# Design review: a minibinder against a DnaJ C-terminal domain-containing protein

The target is a DnaJ C-terminal domain-containing protein from Gammaproteobacteria.

Target sequence: PSPYGGDNGDLYLKIKFNHPDNIRVEGKDVFQTVDVAPWEAAMGGQITVNTPAGKVNVNVPKNSRTGTNLRLKGKGIPAKEPGDLYLSLNIVLPKINTDADIQAFEAFKSSFP

Starting binder: SDFDFDNPFFRMDVEVYDKNGKLIMPVLKNATLKENMDLAKRKLTKKQFRAYKRIVRKAIRKEFQ

Here is the predicted structure of the unmutated complex.
């Protein structure tokens, strides 16, 4: 119905949908950027992502990079015939807050050329 | 079936007007579907809330069709 719309004649609703900045919707397809830790991308494995269809477990390929795209068929906008979910991985560093965090990163640094 | 009302992805501003064009409940900016539904349940009559739910569900389906 129209934004001012007329159902039963008693109420008119004006609705503005506000998607999070990391999510874009085209029809039923969802394009979502997901922040992942360097170890999640490097080692791969399963991560849990909050999506419009709910929580979804996603297998991240080993040695994934920022910009790696993953297609999850049927995991777009929920509907009788759902669309697809396209995840774009974005590798981000955790914030260093404590001396223990520094020690962890020093160990990481020392393990690689 | 339909959307998960607790899903934090679906945020919306919902303005509700009576037939005279008067805004009849506060507007929550960038609130979840659940937050909007909870407010409407408290502020609207039972008849109005049933109509509200139907209109919102139809709007969601149209937005993501």

All structures and binding effects here are computed predictions, presumably reasonable guesses but never measured.

Step 1. Y17→E changes a binder strand residue whose backbone hydrogen-bonds to target Y12. The sequence containing it is predicted to bind about as tightly as the start, which remains the working design. E17 keeps the backbone bond and adds a salt bridge to target K14. The binder's E15 stops packing on that lysine, so the trade may cancel out.

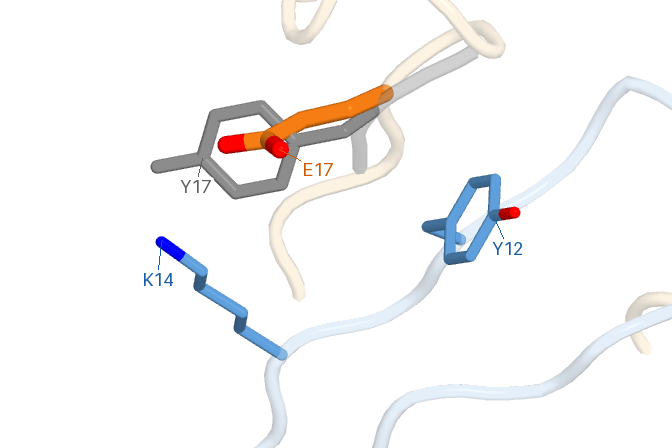
Y17→E beside target Y12 and K14, with the old side chain gray, the new one orange and target residues blue. Dashes in these pictures mark polar contacts in a single prediction; some don't hold up in repeat predictions, and the text doesn't count them.

Step 2. N7→G, K19→R and I55→V come together. Loop residue N7 hydrogen-bonds to the backbone of target T51 and P52, K19 pairs backbones with target D10, and I55, in the second helix, packs on target D7 and L13. The predicted outcome for engagement is essentially no change, and the working design stands. G7 loses contact, R19 adds a salt bridge to target D10, and V55 rests on target Y4 and L13. Gains may offset losses.

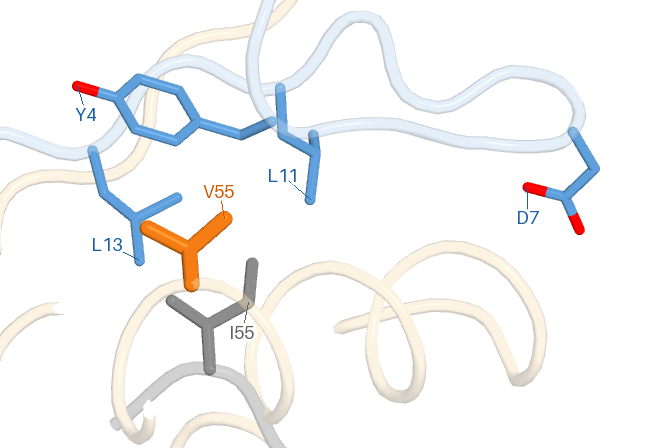
I55→V with target Y4, D7, L11 and L13.

Step 3. V16→T alters a strand residue lying against target L11 and L13. The binder with it roughly matches the working design in predicted affinity and is not kept. T16 touches the same leucines, probably because threonine shares valine's branched shape.

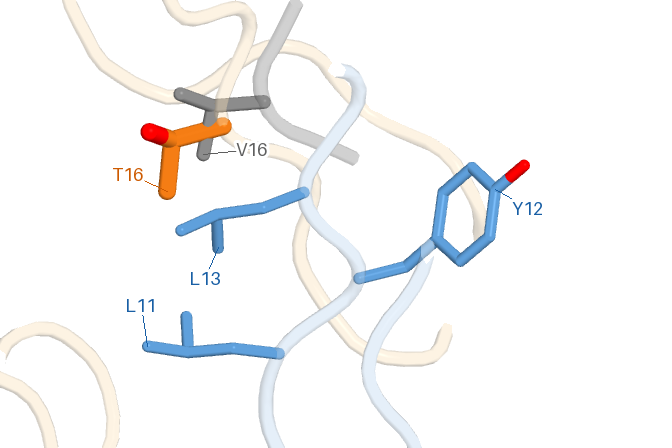
V16→T with target L11, Y12 and L13.

Step 4. The changes are F3→M, R11→D and F64→Y. F3 grazes target I77 and P78, R11 makes a backbone bond to target N18, and F64, ending the second helix, packs on target H19 and V25. The model suggests these leave affinity about where it was, so none is carried forward. M3 loses contact, while D11 keeps the backbone bond, which needs no particular side chain. Y64 additionally reaches target I23 and R24 and pairs backbones with V25, to no net benefit.

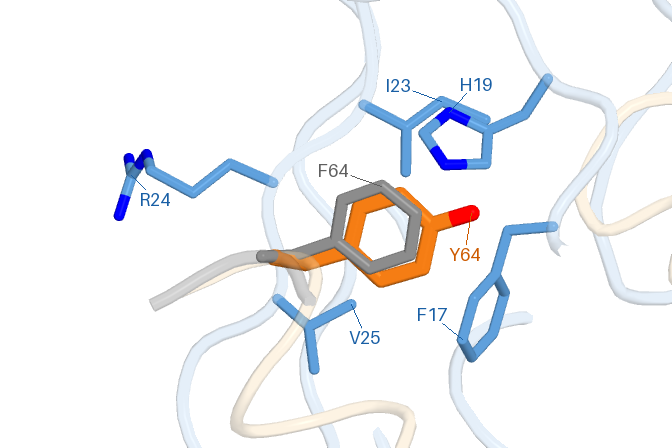
F64→Y with target F17, H19, I23, R24 and V25, the old binder laid onto the new pose.

Step 5. S1→D and F3→L accompany Y17→E. S1 has no lasting contact, F3 brushes target I77 and P78, and Y17 pairs with target Y12. The prediction: a better binder, which becomes the working design. E17 again forms a salt bridge to target K14, D1 stays free, and L3 only skims target I77, P78 and A79. Since Y17→E alone was neutral, the N-terminal changes probably contribute, though the contacts do not show how.

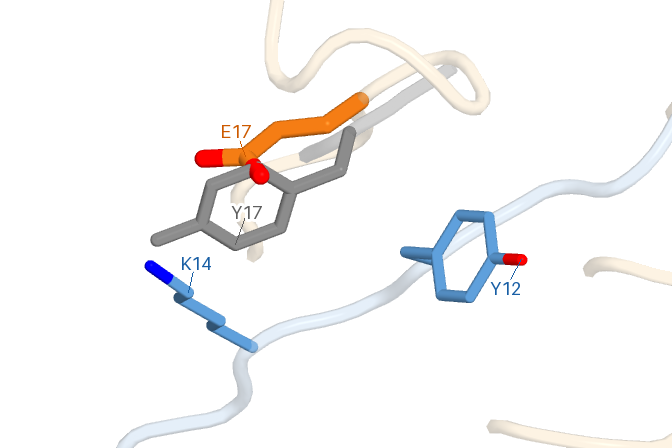
Y17→E with target Y12 and K14.

Step 6. Next are P8→E, I55→A and R57→K. Loop residue P8 grazes target P52, I55 packs on target L13, and helix residue R57 has no stable contact. The sequence containing all three is expected to bind more tightly and becomes the working design. E8 forms a salt bridge with target K55, and A55 only brushes target L13 and I15, while E17 loses its salt bridge. The new charge pair or reduced bulk under the helix may help, but neither is isolated.

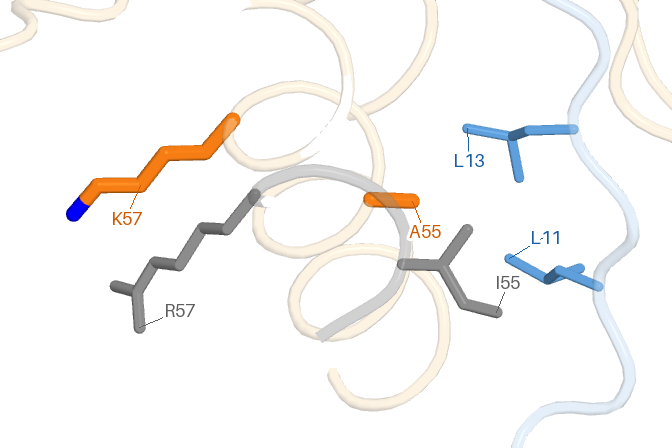
I55→A and R57→K, with target L11 and L13.

Step 7. D6→T, F9→H and M37→Y are made together. Loop residue F9 packs on target I23, V30 and N50 through P52; D6 and first-helix residue M37 hold no contact. The computed outcome is an improvement, and all three are kept. T6 and Y37 remain off the target, H9 moves to target K75, and E8 loses its salt bridge. The binder's N-terminus gains a hold: D1 forms a salt bridge with target K28, D2 pairs backbones with target K80, and L3 packs on target P78. F64 now touches target I23, V30 and P52, so removing F9 may have freed that patch for it.

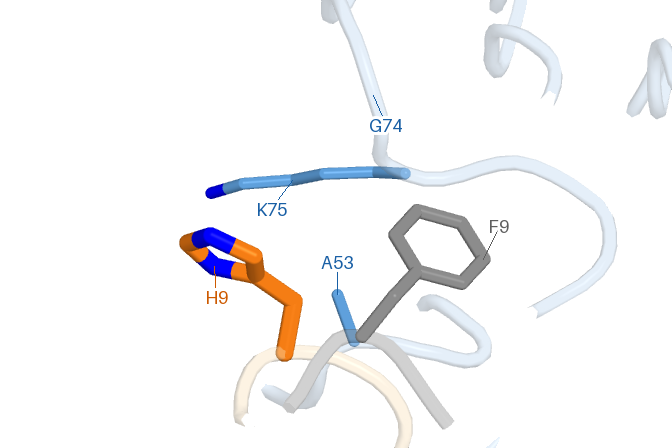
F9→H with target A53, G74 and K75, the old binder laid onto the new pose.

Step 8. F10→Y, M12→R and D13→V fall where the loop enters the strand. F10 packs on target F17, P52 and P78, M12 on target I15 and F17, and D13 pairs backbones with target K16. This binder is predicted to underperform the working design by a wide margin and is dropped. The pose shifts: V13 pairs with target N18, E15 takes over target K16, and N-terminal contacts are lost. The strand has slipped in register, perhaps because charged arginine suits the hydrophobic site poorly, though any of the changes could contribute.

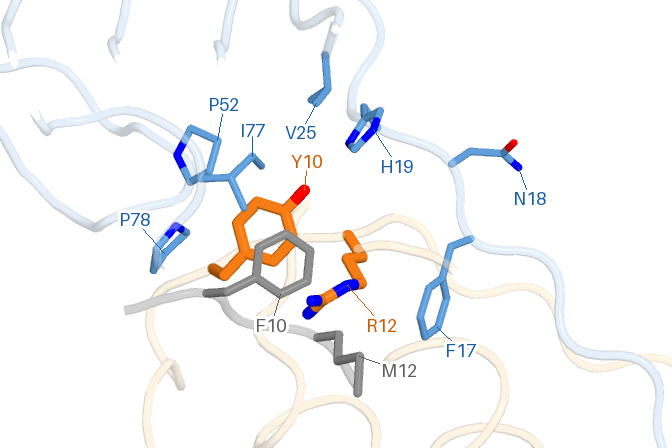
F10→Y and M12→R with target F17, N18, H19, V25, P52, I77 and P78.

Step 9. The changes are L3→Q, E63→R and F64→Y. L3 rests on target P78, E63 packs on target F17 and hydrogen-bonds to H19, and F64 sits among target F17, H19, I23, V25, V30, P52 and I77. The model suggests they leave affinity lower than before, and they are discarded. In a shifted pose, Q3 detaches, R63 bonds to the backbone of target V25, and Y64 keeps only target F17, H19 and V25. Tyrosine was tolerated in step 4, so its hydroxyl may fit this more enclosed site less well, or the other changes may be responsible.

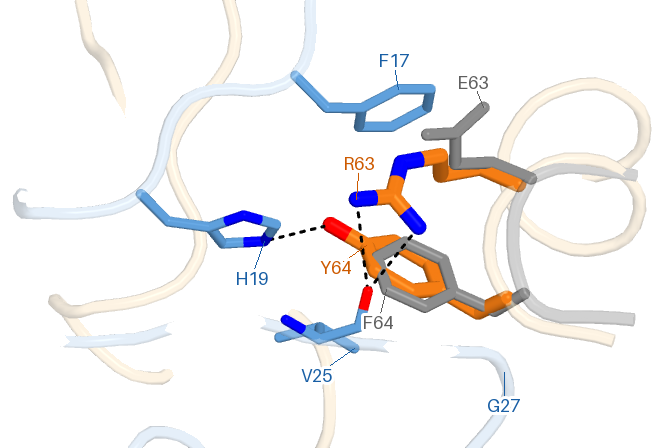
F64→Y and E63→R with target F17, H19, V25 and G27, the old binder laid onto the new pose.

Step 10. D1→S, D2→E and A55→I are combined. D1 contacts target K28 and A79, D2 pairs with target K80, and A55 packs on target L13. The prediction: a much worse binder, which is not kept. The pose moves, S1 loses contact, E2 merely grazes target P78, and D4 loses its backbone bond to that proline. I55 still touches target L13. Either the loosened N-terminus or the restored bulk could explain the loss.

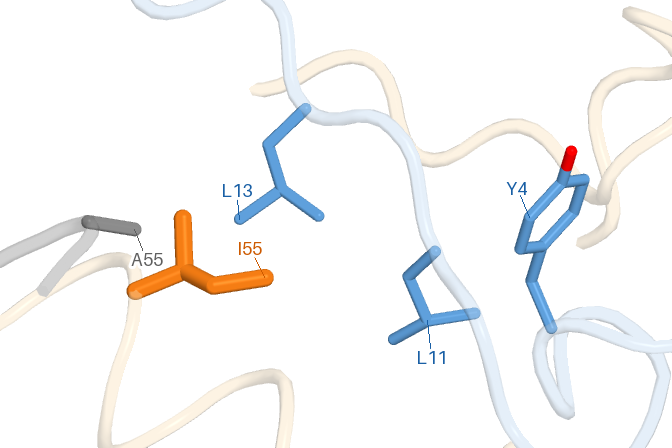
A55→I with target Y4, L11 and L13.

Step 11. A51→I enlarges a second-helix residue touching target N8 and L11. The sequence containing it binds with about the same modelled tightness, so A51 stays. I51 retains target L11 but loses N8, suggesting that bulk is tolerated here without being useful.

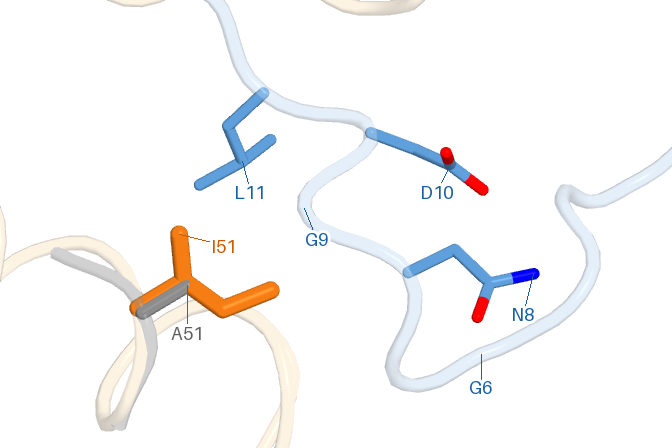
A51→I with target G6, N8, G9, D10 and L11.

Step 12. M12→F replaces the residue packed on target I15 and F17. The predicted outcome for engagement is a large loss, and M12 stays. The model cannot place this binder reliably. Since phenylalanine is also hydrophobic, the likely problem is shape: a rigid ring may not fit where flexible methionine does.

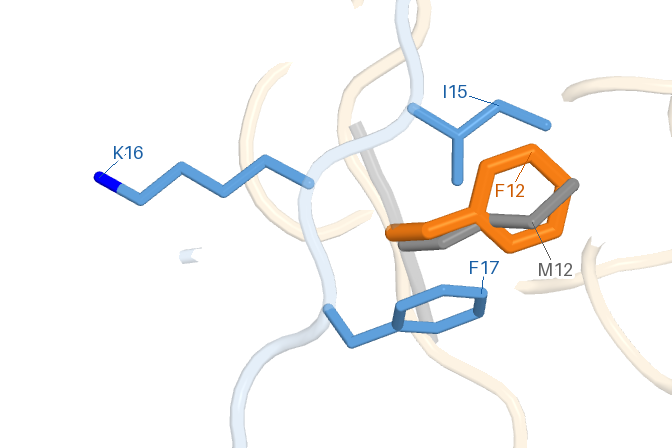
M12→F with target I15, K16 and F17, the variant laid onto the earlier design's pose.

Step 13. D4→T, E17→P and Y52→K come together. D4 and E17 make backbone bonds to target P78 and Y12 respectively, and helix residue Y52 packs on target L13. This binder falls far below the working design in predicted affinity and is dropped. No dependable pose emerges. Proline lacks the amide hydrogen used in strand pairing, and lysine puts charge beside a leucine; both are plausible causes.

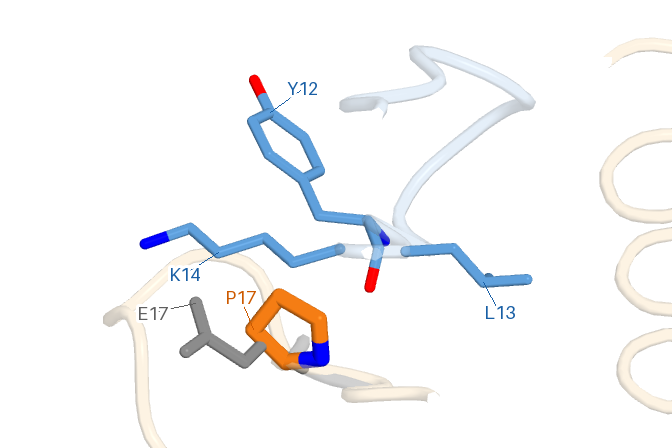
E17→P with target Y12, L13 and K14, the variant laid onto the earlier design's pose.

Step 14. F64→H changes the ring seated in the largely hydrophobic patch around target I23, V25, V30, P52 and I77. The model suggests it leaves affinity far lower, so F64 stays. The binder's placement becomes uncertain. Histidine is smaller and more polar than phenylalanine or tyrosine, and probably fills this patch poorly.

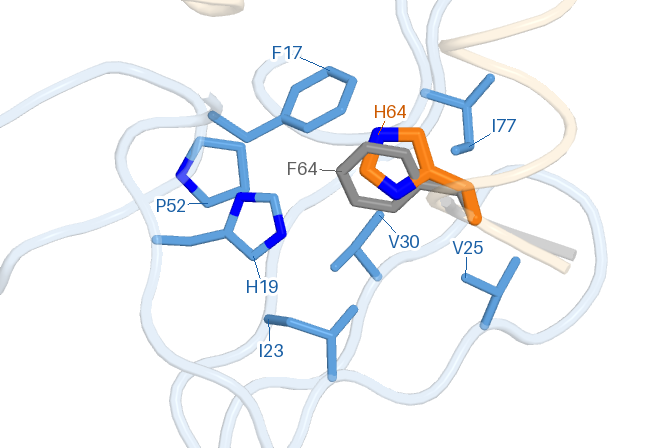
F64→H with target F17, H19, I23, V25, V30, P52 and I77, the variant laid onto the earlier design's pose.

Step 15. The changes are D1→S, L3→F and Y37→L. D1 contacts target K28 and A79, L3 packs on target P78, and Y37 is off the interface. The prediction: a far weaker binder, leaving the working design in place. None of the new residues holds the target, and the backbone bonds from D2 and D4 to target K80 and P78 disappear. As in step 10, which shares D1→S, release of the N-terminus is a plausible cause.

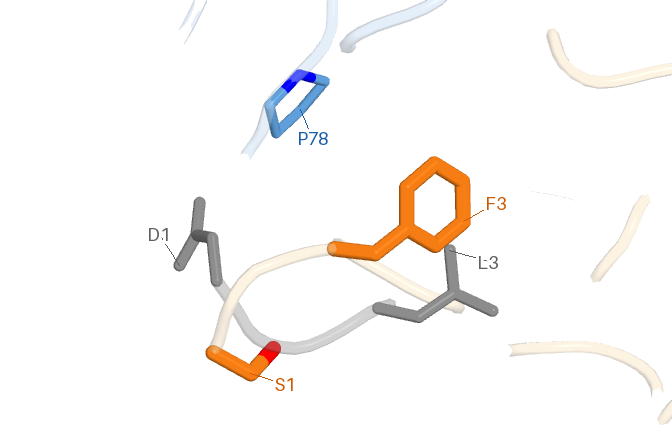
D1→S and L3→F with target P78, the old binder laid onto the new pose.

Step 16. V27→L changes a loop residue with no steady target contact. The sequence containing it is predicted to bind more tightly and becomes the working design. L27 also stays off the target, but D2 and D4 now pack on target K80, and D13 hydrogen-bonds to target N18. The effect is presumably indirect, through the binder's own packing. D1 loses its salt bridge to target K28, so that pair appears dispensable.

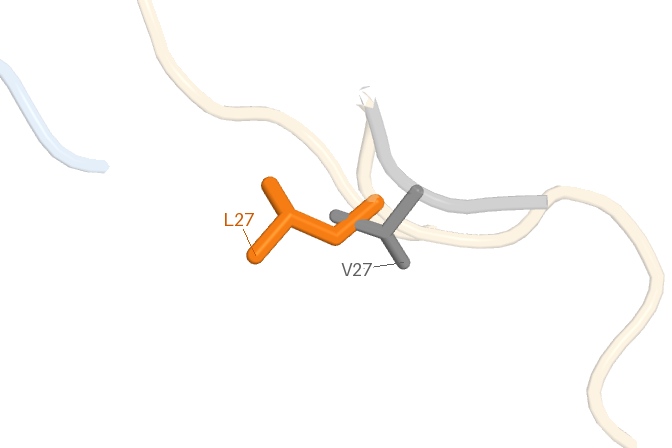
V27→L, with no target residue close enough to draw.

Step 17. D18→R, L33→I and R50→T are combined. Loop residue D18 skims target D10, L11 and Y12, first-helix residue L33 packs on target P78, and second-helix residue R50 has no lasting contact. The computed outcome for engagement is a large loss, and the changes are discarded. The pose shifts, R18 only brushes target D10, I33 leaves the target, and D2 and D4 lose their backbone bonds. L33 may help brace the N-terminus at target P78, though it is not tested alone.

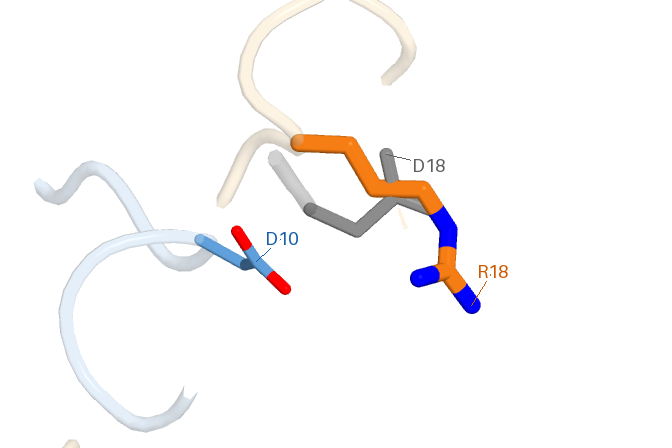
D18→R with target D10, the old binder laid onto the new pose.

The best design overall comes from step 16 and carries the changes of steps 5, 6, 7 and 16. It has a confidently modelled interface and is predicted to bind far better than the start.

Final binder: DDLDFTNEHFRMDVEVEDKNGKLIMPLLKNATLKENYDLAKRKLTKKQFRAYKRAVKKAIRKEFQ

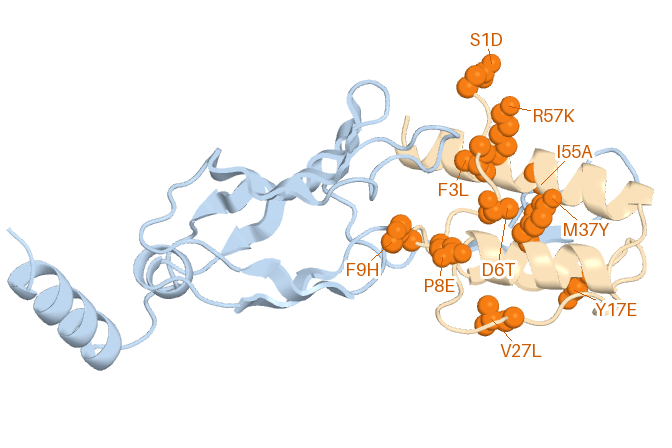
The final complex, with the target pale blue, the binder pale orange and side chains that differ from the start as orange spheres.

The predictions favor a binder that pairs with the target's edge strand, with binder positions 13, 15, 17 and 19 bonded to the backbone of target K16, K14, Y12 and D10. Proline is best avoided along this stretch, and added salt bridges show no clear benefit in themselves. Binder position 16 accepts valine or threonine against target L11 and L13.

The clearest side-chain preferences are flexible methionine at binder position 12, against target I15 and F17, and phenylalanine at 64, in the patch around target I23, V25 and V30. Phenylalanine at 12 and histidine at 64 each suffice to sharply lower predicted binding.

Evidence from combined changes also favors keeping the binder's F10 on target F17 and P52, Y52 and a small residue at 55 on target L13, E63 beside target H19, and histidine at 9 by target K75. Finally, the predictions favor an acidic N-terminus held along target P78 to K80, with L3 and L33 on the proline and leucine at 27 away from the interface. Variants that release this N-terminal hold consistently fare worse in the model.